The target was a YbaB/EbfC DNA-binding family protein from Actinokineospora auranticolor.

Target sequence: MERQIDEWATQVRAKAETYQRLNTEMDSITGTGEAAGGDVRVTVNRAGVVTALELPEQLSGMRGPTLSGEIMRAIQRAQATLGDKVVGLMRERVPEDTASIATTADAYARQFPDVDGESDTPATPTPKPPTTTDDLDSFDANAFRTVFDNPDQF

Starting minibinder sequence: SSDDDILAEIIVKKYVDYATKRMEDIVREAIAKGYSEIVIVAVLFELVKKLMSIFRKYGVSKKKQKKYIKKAGKRVKKVIKDAKKAFKKKKKKQ

Folding the sequences together gives this model.
């Protein structure tokens, strides 16, 4: 049994390294979207937060409300690219964790729907983006307790 | 019956303590390397799964399972707290 526990510990270390590499790579994922014939370009981070908005020097012939609509469309398009990128990376790095991949795909699809390909069915209200916990200083005793207080989940 | 139960309890305690000690090492190393909290949580799930496999193998009652898991959780929580403090001290001296 002790040899089997040592083998398990080796596997857990390898899994921790794999998930840390995945998390680091996901932090660099961005989405981009365009509207107004390419005049409006938006970049979002992994959480869907706008990090860049690019407009040309000249926006002649476009009224403010129209420009506002095009900006919102570019944001939505940028956000809609995130799910495939995140899921694709997970499939490359942790193909065996099909449950996490499916959960993540669902979360991104609900949070950032592709409005250009929208069916007649209205989109479900978008929940907040999946939370990433990157800061060791913010480690929550409640999250820890939840893991150890609900072992039946496994 | 009674002797078999006592022997099984001794064996289970030994293996739970051993697995918990390995997890303490893993978590300490991960925090020292600056691994994210998401990764630490995933690693902790592996401990719970391992303890449950030990409990299944030796027929441990649900009452004793809860006791073992609570004790292991307290030990690993202390390691996380101490490792976080050490990590902060290291960063401030850089």
């Amino acid at each position: 049994m002790e040899r089997q526990i040592d083998e398990w510990a080796t596997q857990v270390r390898a899994k921790a390294e794999t998930y840390q590499r995945l998390n680091t790579e996901m932090d660099s994922i961005t989405g981009t979207g365009e509207a107004a014939g390419g005049d409006v370009r938006v970049t979002v981070n992994r959480a869907g937060v706008v990090t860049a908005l690019e407009l040309p020097e000249q926006l002649s012939g476009m009224r403010g409300p129209t420009l506002s609509g095009e900006i919102m469309r570019a944001i939505q398009r940028a956000q809609a690219t995130l799910g495939d990128k995140v899921v694709g990376l997970m499939r490359e790095r942790v193909p065996e964790d099909t449950a996490s991949i499916a959960t993540t795909a669902d979360a991104y699809a609900r949070q950032f729907p592709d409005v250009d390909g929208e069916s007649d069915t209205p989109a479900t209200p978008t929940p907040k983006p999946p939370t990433t916990t990157d800061d060791l200083d913010s480690f929550d005793a409640n999250a820890f307790r939840t893991v150890f207080d609900n072992p039946d989940q496994f | 019956s009674s002797d078999d139960d006592i022997l099984a309890e001794i064996i289970v305690k030994k293996y739970v303590d051993y697995a918990t000690k390995r997890m303490e090492d893993i978590v300490r190393e991960a925090i020292a390397k600056g691994y994210s909290e998401i990764v630490i949580v995933a690693v902790l799930f592996e401990l719970v799964k391992k303890l449950m496999s030990i409990f299944r193998k030796y027929g441990v009652s649900k009452k004793k399972q809860k006791k073992y898991i609570k004790k292991a959780g307290k030990r690993v929580k202390k390691v996380i707290k101490d490792a976080k403090k050490a990590f902060k001290k290291k960063k401030k001296k850089q």

All structures and binding outcomes described here were computed, and none was measured in an experiment.

## Variant 1: position 15

Histidine in place of the binder's Tyr15, in helix 1, left the predicted stability of the complex about unchanged. Tyrosine had rested against target Met1, Glu2 and Ile5. The smaller ring lost Glu2 but kept both hydrophobic partners, which apparently sufficed. The starting design remained the baseline.

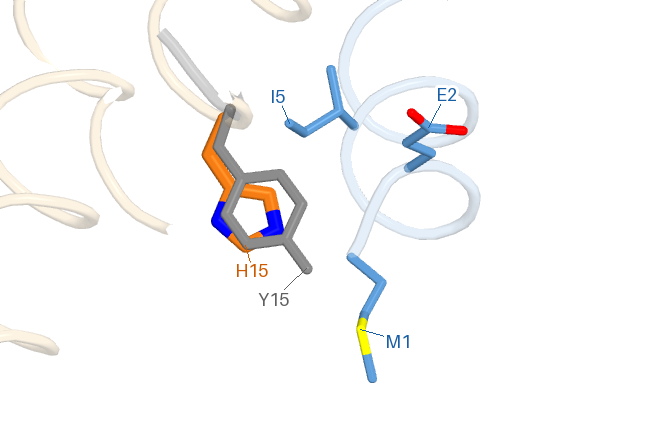
Histidine in place of binder Tyr15 near target Met1, Glu2 and Ile5, with the old side chain gray, the new one orange and target residues blue. The close-ups each come from a single predicted structure, whose polar contacts are dashed; the description keeps to bonds found in a majority of the models.

## Variant 2: positions 23, 44 and 80

Arginine in place of Met23, phenylalanine in place of Leu44 and valine in place of Ile80 were together predicted to destabilize the complex severely. The original residues, one per binder helix, had all met target aromatics: Met23 touched Trp8, Leu44 touched Phe144 and Phe148, and Ile80 touched Phe139 and Phe144. The variant could not be placed reliably on the target. Added charge, crowding or lost packing could each have been responsible, and all three substitutions were dropped.

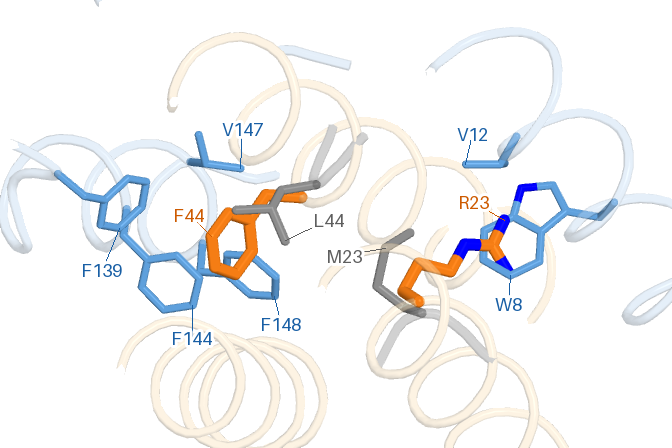
Phenylalanine in place of Leu44 and arginine in place of Met23, laid onto the earlier pose near target Trp8, Phe144 and Phe148.

## Variant 3: position 35

Proline in place of Tyr35, in the loop before binder helix 2, was predicted to stabilize the complex. Tyrosine had lain against target Ala16, Glu17 and Gln20, whereas proline made no lasting contact. Binder Ser36 lost its backbone hydrogen bond to target Gln20 but packed against Asn23, and binder Ile38 reached target Tyr19 and Leu22. Proline restricts the backbone, so it may have helped by seating its neighbors better. This variant became the baseline.

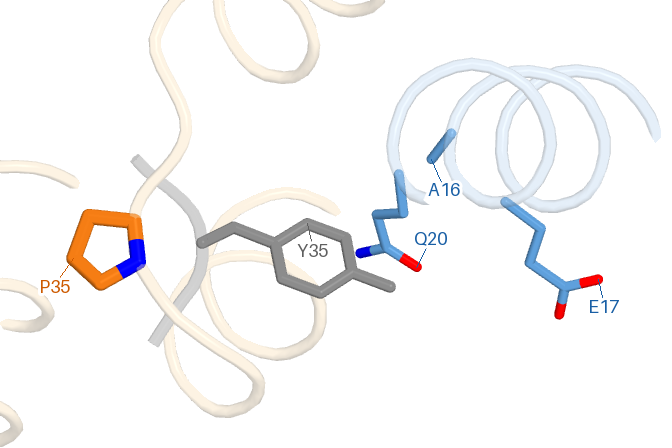
Proline in place of Tyr35, beside target Ala16, Glu17 and Gln20.

## Variant 4: position 45

With histidine in place of Phe45, in binder helix 2, predicted stability stayed about level. Histidine kept the phenyl ring's contacts with target Ala99, Ser100, Thr103, Val147 and Phe154, and added hydrogen bonds to Ser100 and Thr103. Those bonds may only have repaid the cost of burying a more polar ring. Phe45 was retained.

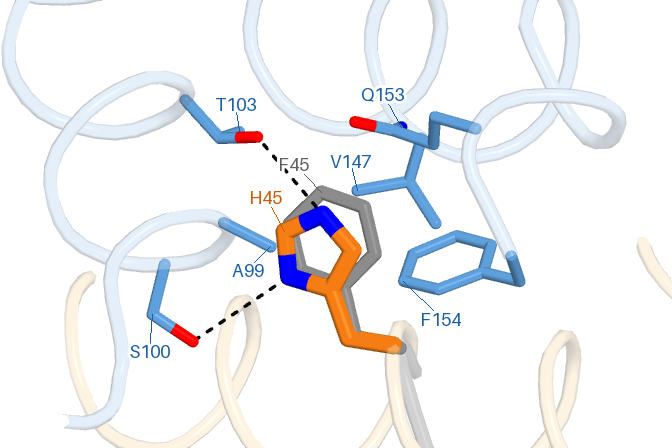
Histidine in place of Phe45, among target Ala99, Ser100, Thr103, Val147 and Phe154.

## Variant 5: position 47

Glutamine in place of Leu47, in binder helix 2, was predicted to destabilize the complex greatly. Leucine had packed against target Phe148, and with glutamine no dependable binding arrangement emerged. This lone substitution suggested that a polar amide was poorly tolerated beside that aromatic surface. It was discarded.

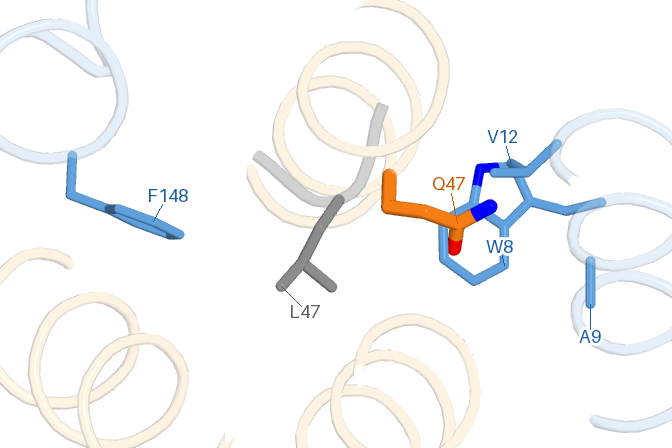
Glutamine in place of Leu47, laid onto the earlier pose near target Trp8 and Phe148.

## Variant 6: position 18

Lysine in place of Tyr18, in binder helix 1, had little effect on predicted stability. Tyrosine had touched target Glu2, Ile5 and Asp6, hydrogen bonding to the last. Lysine still touched Glu2 and Ile5, bonded to the Glu2 backbone and formed a salt bridge with Asp6. Binder Arg22 also paired with that aspartate, while binder Ala19 lost target Ile5. Charge pairing seemed to offset the lost packing, and the baseline stood.

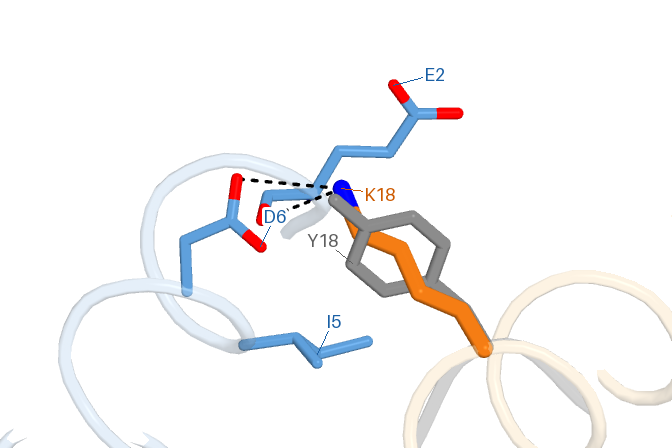
Lysine in place of Tyr18, beside target Glu2, Ile5 and Asp6.

## Variant 7: position 84

The complex was predicted to be stabilized by valine in place of Lys84, in binder helix 3. Lysine had formed salt bridges with target Asp137 and Asp140, and valine packed against Leu136 instead. Binder Val41 gained target Phe139 but lost Ser100, and binder Ile80 lost target Phe144. Exposed salt bridges often contribute little because water competes for the charges, so nonpolar contact may have been worth more here. Val84 joined Pro35 in the baseline.

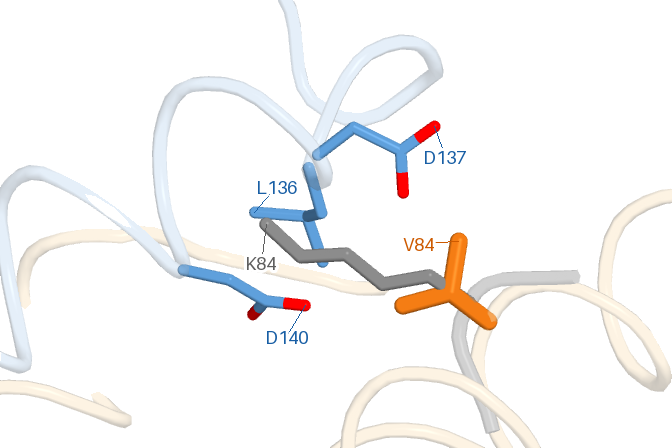
Valine in place of Lys84, near target Leu136, Asp137 and Asp140.

## Variant 8: positions 15, 22 and 80

Serine in place of Tyr15, asparagine in place of Arg22 and methionine in place of Ile80 were jointly predicted to destabilize the complex. Binder Ser15 kept only target Met1, losing Glu2 and Ile5, and binder Lys14 lost its salt bridge to Glu2. Asn22 touched target Ala9 as arginine had, and Met80 packed against target Phe139 and Asp140, which isoleucine had only grazed. A looser helix 1 was a plausible cause, though no substitution was isolated. None was kept.

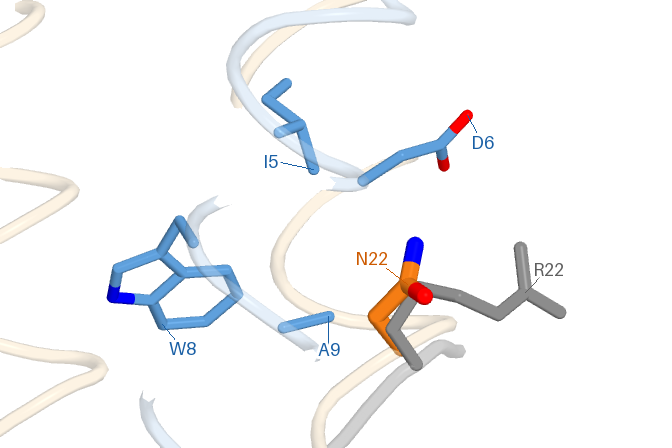
Asparagine in place of Arg22, near target Ile5, Asp6, Trp8 and Ala9.

## Variant 9: positions 45, 47 and 69

Tyrosine in place of Phe45, glycine in place of Leu47 and glutamate in place of Ile69 were predicted to destabilize the complex sharply. The binder shifted on the target. Tyr45 left the site that phenylalanine had filled and merely brushed target Lys15, while Gly47 lost target Phe148 and scarcely reached Trp8. In helix 3, Glu69 lost isoleucine's contacts with target Phe148 and Pro151. Stripping nonpolar cover from Phe148 probably contributed, but the effects could not be separated. The set was rejected.

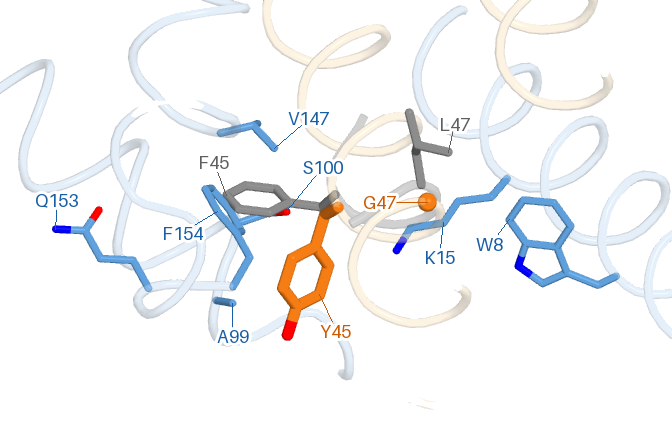
Tyrosine in place of Phe45 and glycine in place of Leu47, near target Trp8, Lys15, Val147 and Phe154.

## Variant 10: positions 19, 45 and 77

A variant with isoleucine in place of Ala19, leucine in place of Phe45 and histidine in place of Lys77 was predicted to destabilize the complex. Binder Ile19 touched target Ile5 and Trp8, as alanine had, and Leu45 kept its site except for target Thr103. His77, in helix 3, stayed on target Phe144 and hydrogen bonded to Asp140, which lysine had simply touched. Binder Lys14 and Tyr15 both lost target Glu2. These modest changes pointed to no single cause, and the baseline was kept.

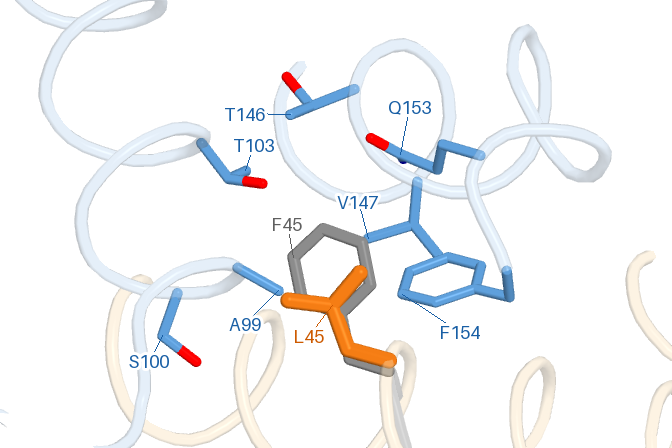
Leucine in place of Phe45, among target Ala99, Ser100, Thr103, Val147 and Phe154.

## Variant 11: position 45

Histidine in place of Phe45, now alongside Val84, was predicted neither to stabilize nor to destabilize the complex appreciably. It again hydrogen bonded to target Ser100 and Thr103, keeping phenylalanine's packing except against Thr103. This partly polar site seemed to accept either ring, and Phe45 stayed.

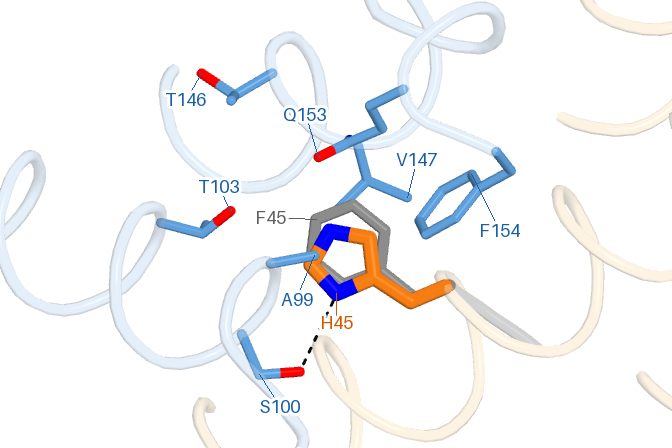
Histidine in place of Phe45, near target Ser100, Thr103, Val147 and Phe154.

## Variant 12: positions 41, 50 and 73

Isoleucine in place of Val41, methionine in place of Lys50 and glutamate in place of Gly73 were together predicted to stabilize the complex. In binder helix 2, Ile41 kept target Thr103 and traded Phe139 for Ser100, Ala143 and Phe144. Met50 covered target Ile5 and Trp8 as lysine had, but without a charge. In helix 3, Glu73 packed against target Phe148, which glycine had hardly reached, despite lying near the like-charged Asp149.

Binder Pro35 also gained target Phe139, and binder Glu37 bonded to the backbone of target Asp140, although binder Val84 lost target Leu136. Fuller packing probably helped, but no substitution could be credited alone. All three entered the baseline.

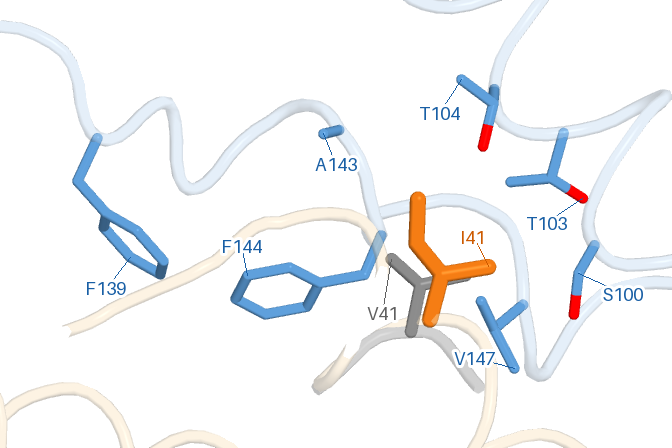
Isoleucine in place of Val41, among target Ser100, Thr103, Phe139, Ala143 and Phe144.

## Variant 13: position 91

Asparagine in place of Lys91, near the end of binder helix 3, made no real difference to predicted stability. Neither residue engaged the target consistently, so there was probably little to gain or lose. Lys91 remained.

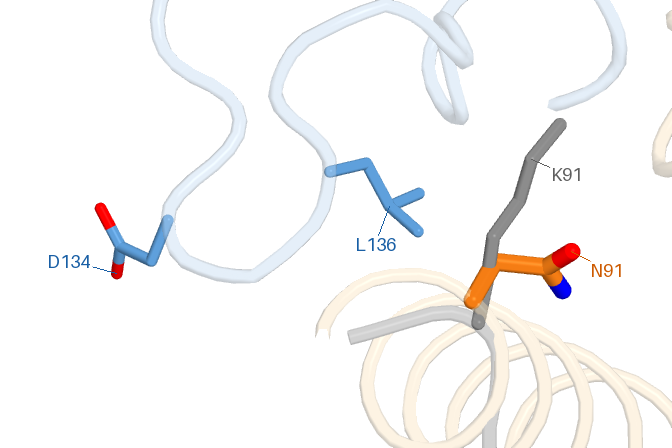
Asparagine in place of Lys91, with target Asp134 and Leu136.

## Variant 14: position 35

Aspartate in place of Pro35 was predicted to destabilize the complex. It gave up proline's contact with target Phe139 and hydrogen bonded to Gln20. Binder Ser36 lost its packing on target Asn23, binder Ile38 lost target Leu22, and binder Ile41 lost target Ala143. Tyrosine and aspartate had both touched Gln20 and both fared worse than proline, suggesting that loop shape mattered more than that contact. Pro35 was retained.

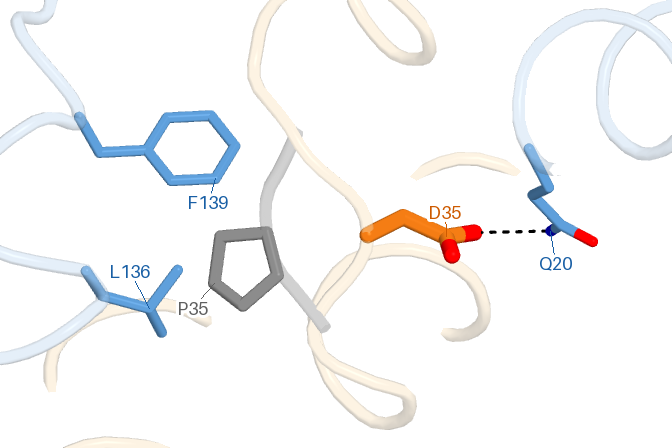
Aspartate in place of Pro35, near target Gln20 and Phe139.

## Variant 15: position 47

Predicted stability was essentially the same with methionine in place of Leu47. Leucine had touched target Trp8 and Phe148 in this baseline, and methionine kept only Phe148. Set against the glutamine result, this suggested that nonpolar character mattered more than exact shape. The baseline did not change.

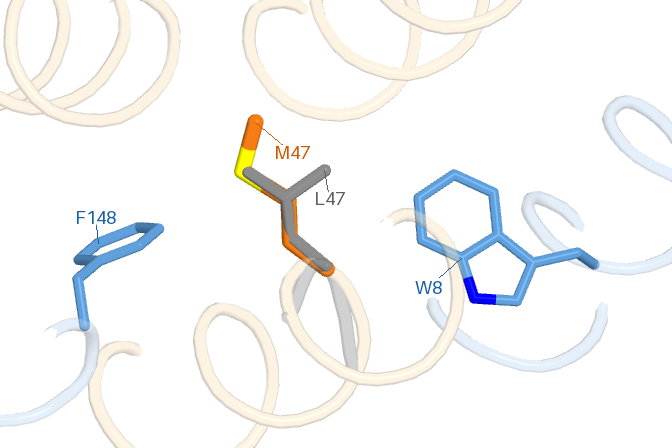
Methionine in place of Leu47, beside target Trp8 and Phe148.

## Variant 16: position 18

Lysine in place of Tyr18, tried on the newer baseline, left predicted stability roughly where it was. Salt bridges with target Glu2 and Asp6 replaced tyrosine's hydrogen bond to Asp6, and contact with Ile5 persisted. This acidic patch again seemed equally suited to either side chain, and Tyr18 stayed.

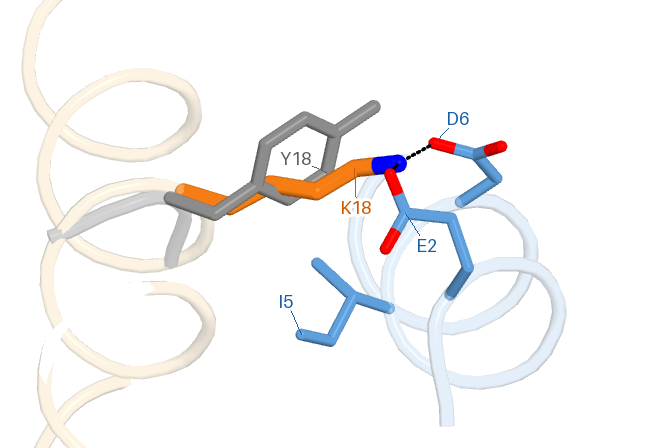
Lysine in place of Tyr18, with target Glu2, Ile5 and Asp6.

## Variant 17: position 42

Glycine in place of Ala42, in binder helix 2, was predicted to be about neutral for the complex. Alanine's contact with target Tyr19 gave way to a backbone hydrogen bond with target Lys15, apparently an even exchange. Ala42 was kept.

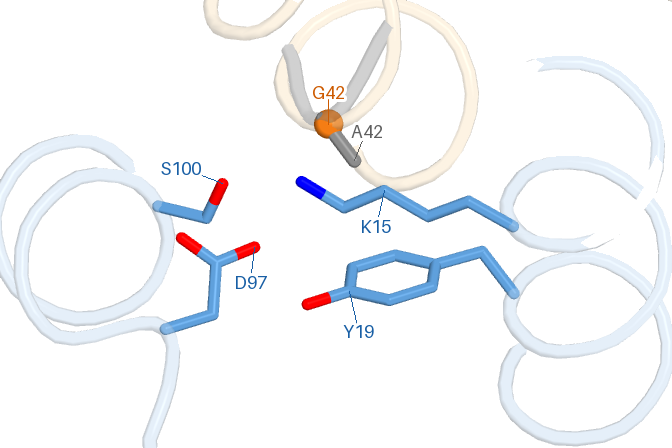
Glycine in place of Ala42, near target Lys15 and Tyr19.

## Final design

The best design was variant 12, carrying Pro35, Ile41, Met50, Glu73 and Val84. Its interface was modelled with confidence, and its complex was predicted to be far more stable than the starting one.

Final sequence: SSDDDILAEIIVKKYVDYATKRMEDIVREAIAKGPSEIVIIAVLFELVKMLMSIFRKYGVSKKKQKKYIKKAEKRVKKVIKDAVKAFKKKKKKQ

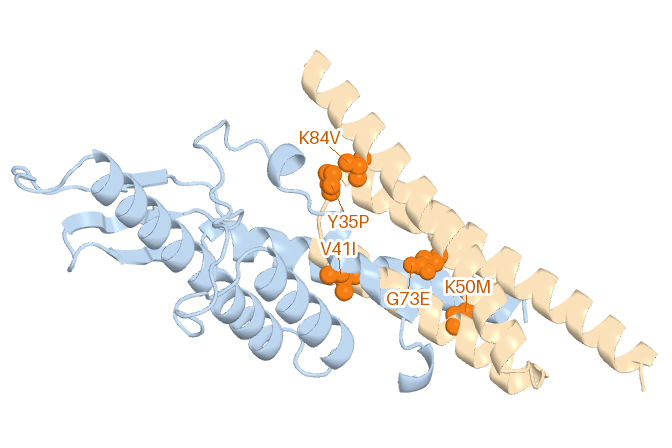
The whole final complex, with the target pale blue, the binder pale orange and side chains that differ from the start as orange spheres.

## What the target wants from a binder

The predictions favored nonpolar cover for the target's aromatic residues. Binder Leu44, Leu47, Val48 and Ile69 surrounded target Phe148, binder Met23 and Met50 met target Trp8, and binder Ile41 and Ile80 met target Phe144. Position 47 gave the clearest evidence, accepting leucine or methionine but not glutamine. Ile41, Met50 and Glu73 were supported only as a group.

At the edges, the predictions favored binder Pro35 over tyrosine or aspartate, and Val84 over a salt-bridging lysine. Binder position 45 took phenylalanine or histidine against target Val147 and Phe154. Facing the target's N-terminal helix, position 15 took tyrosine or histidine, and position 18 took tyrosine or lysine.

The predictions argued against a polar amide at binder position 47 and, less directly, against combinations that put charge into the nonpolar patches or removed their packing. Extra hydrogen bonds or salt bridges alone gave no reason to expect tighter binding.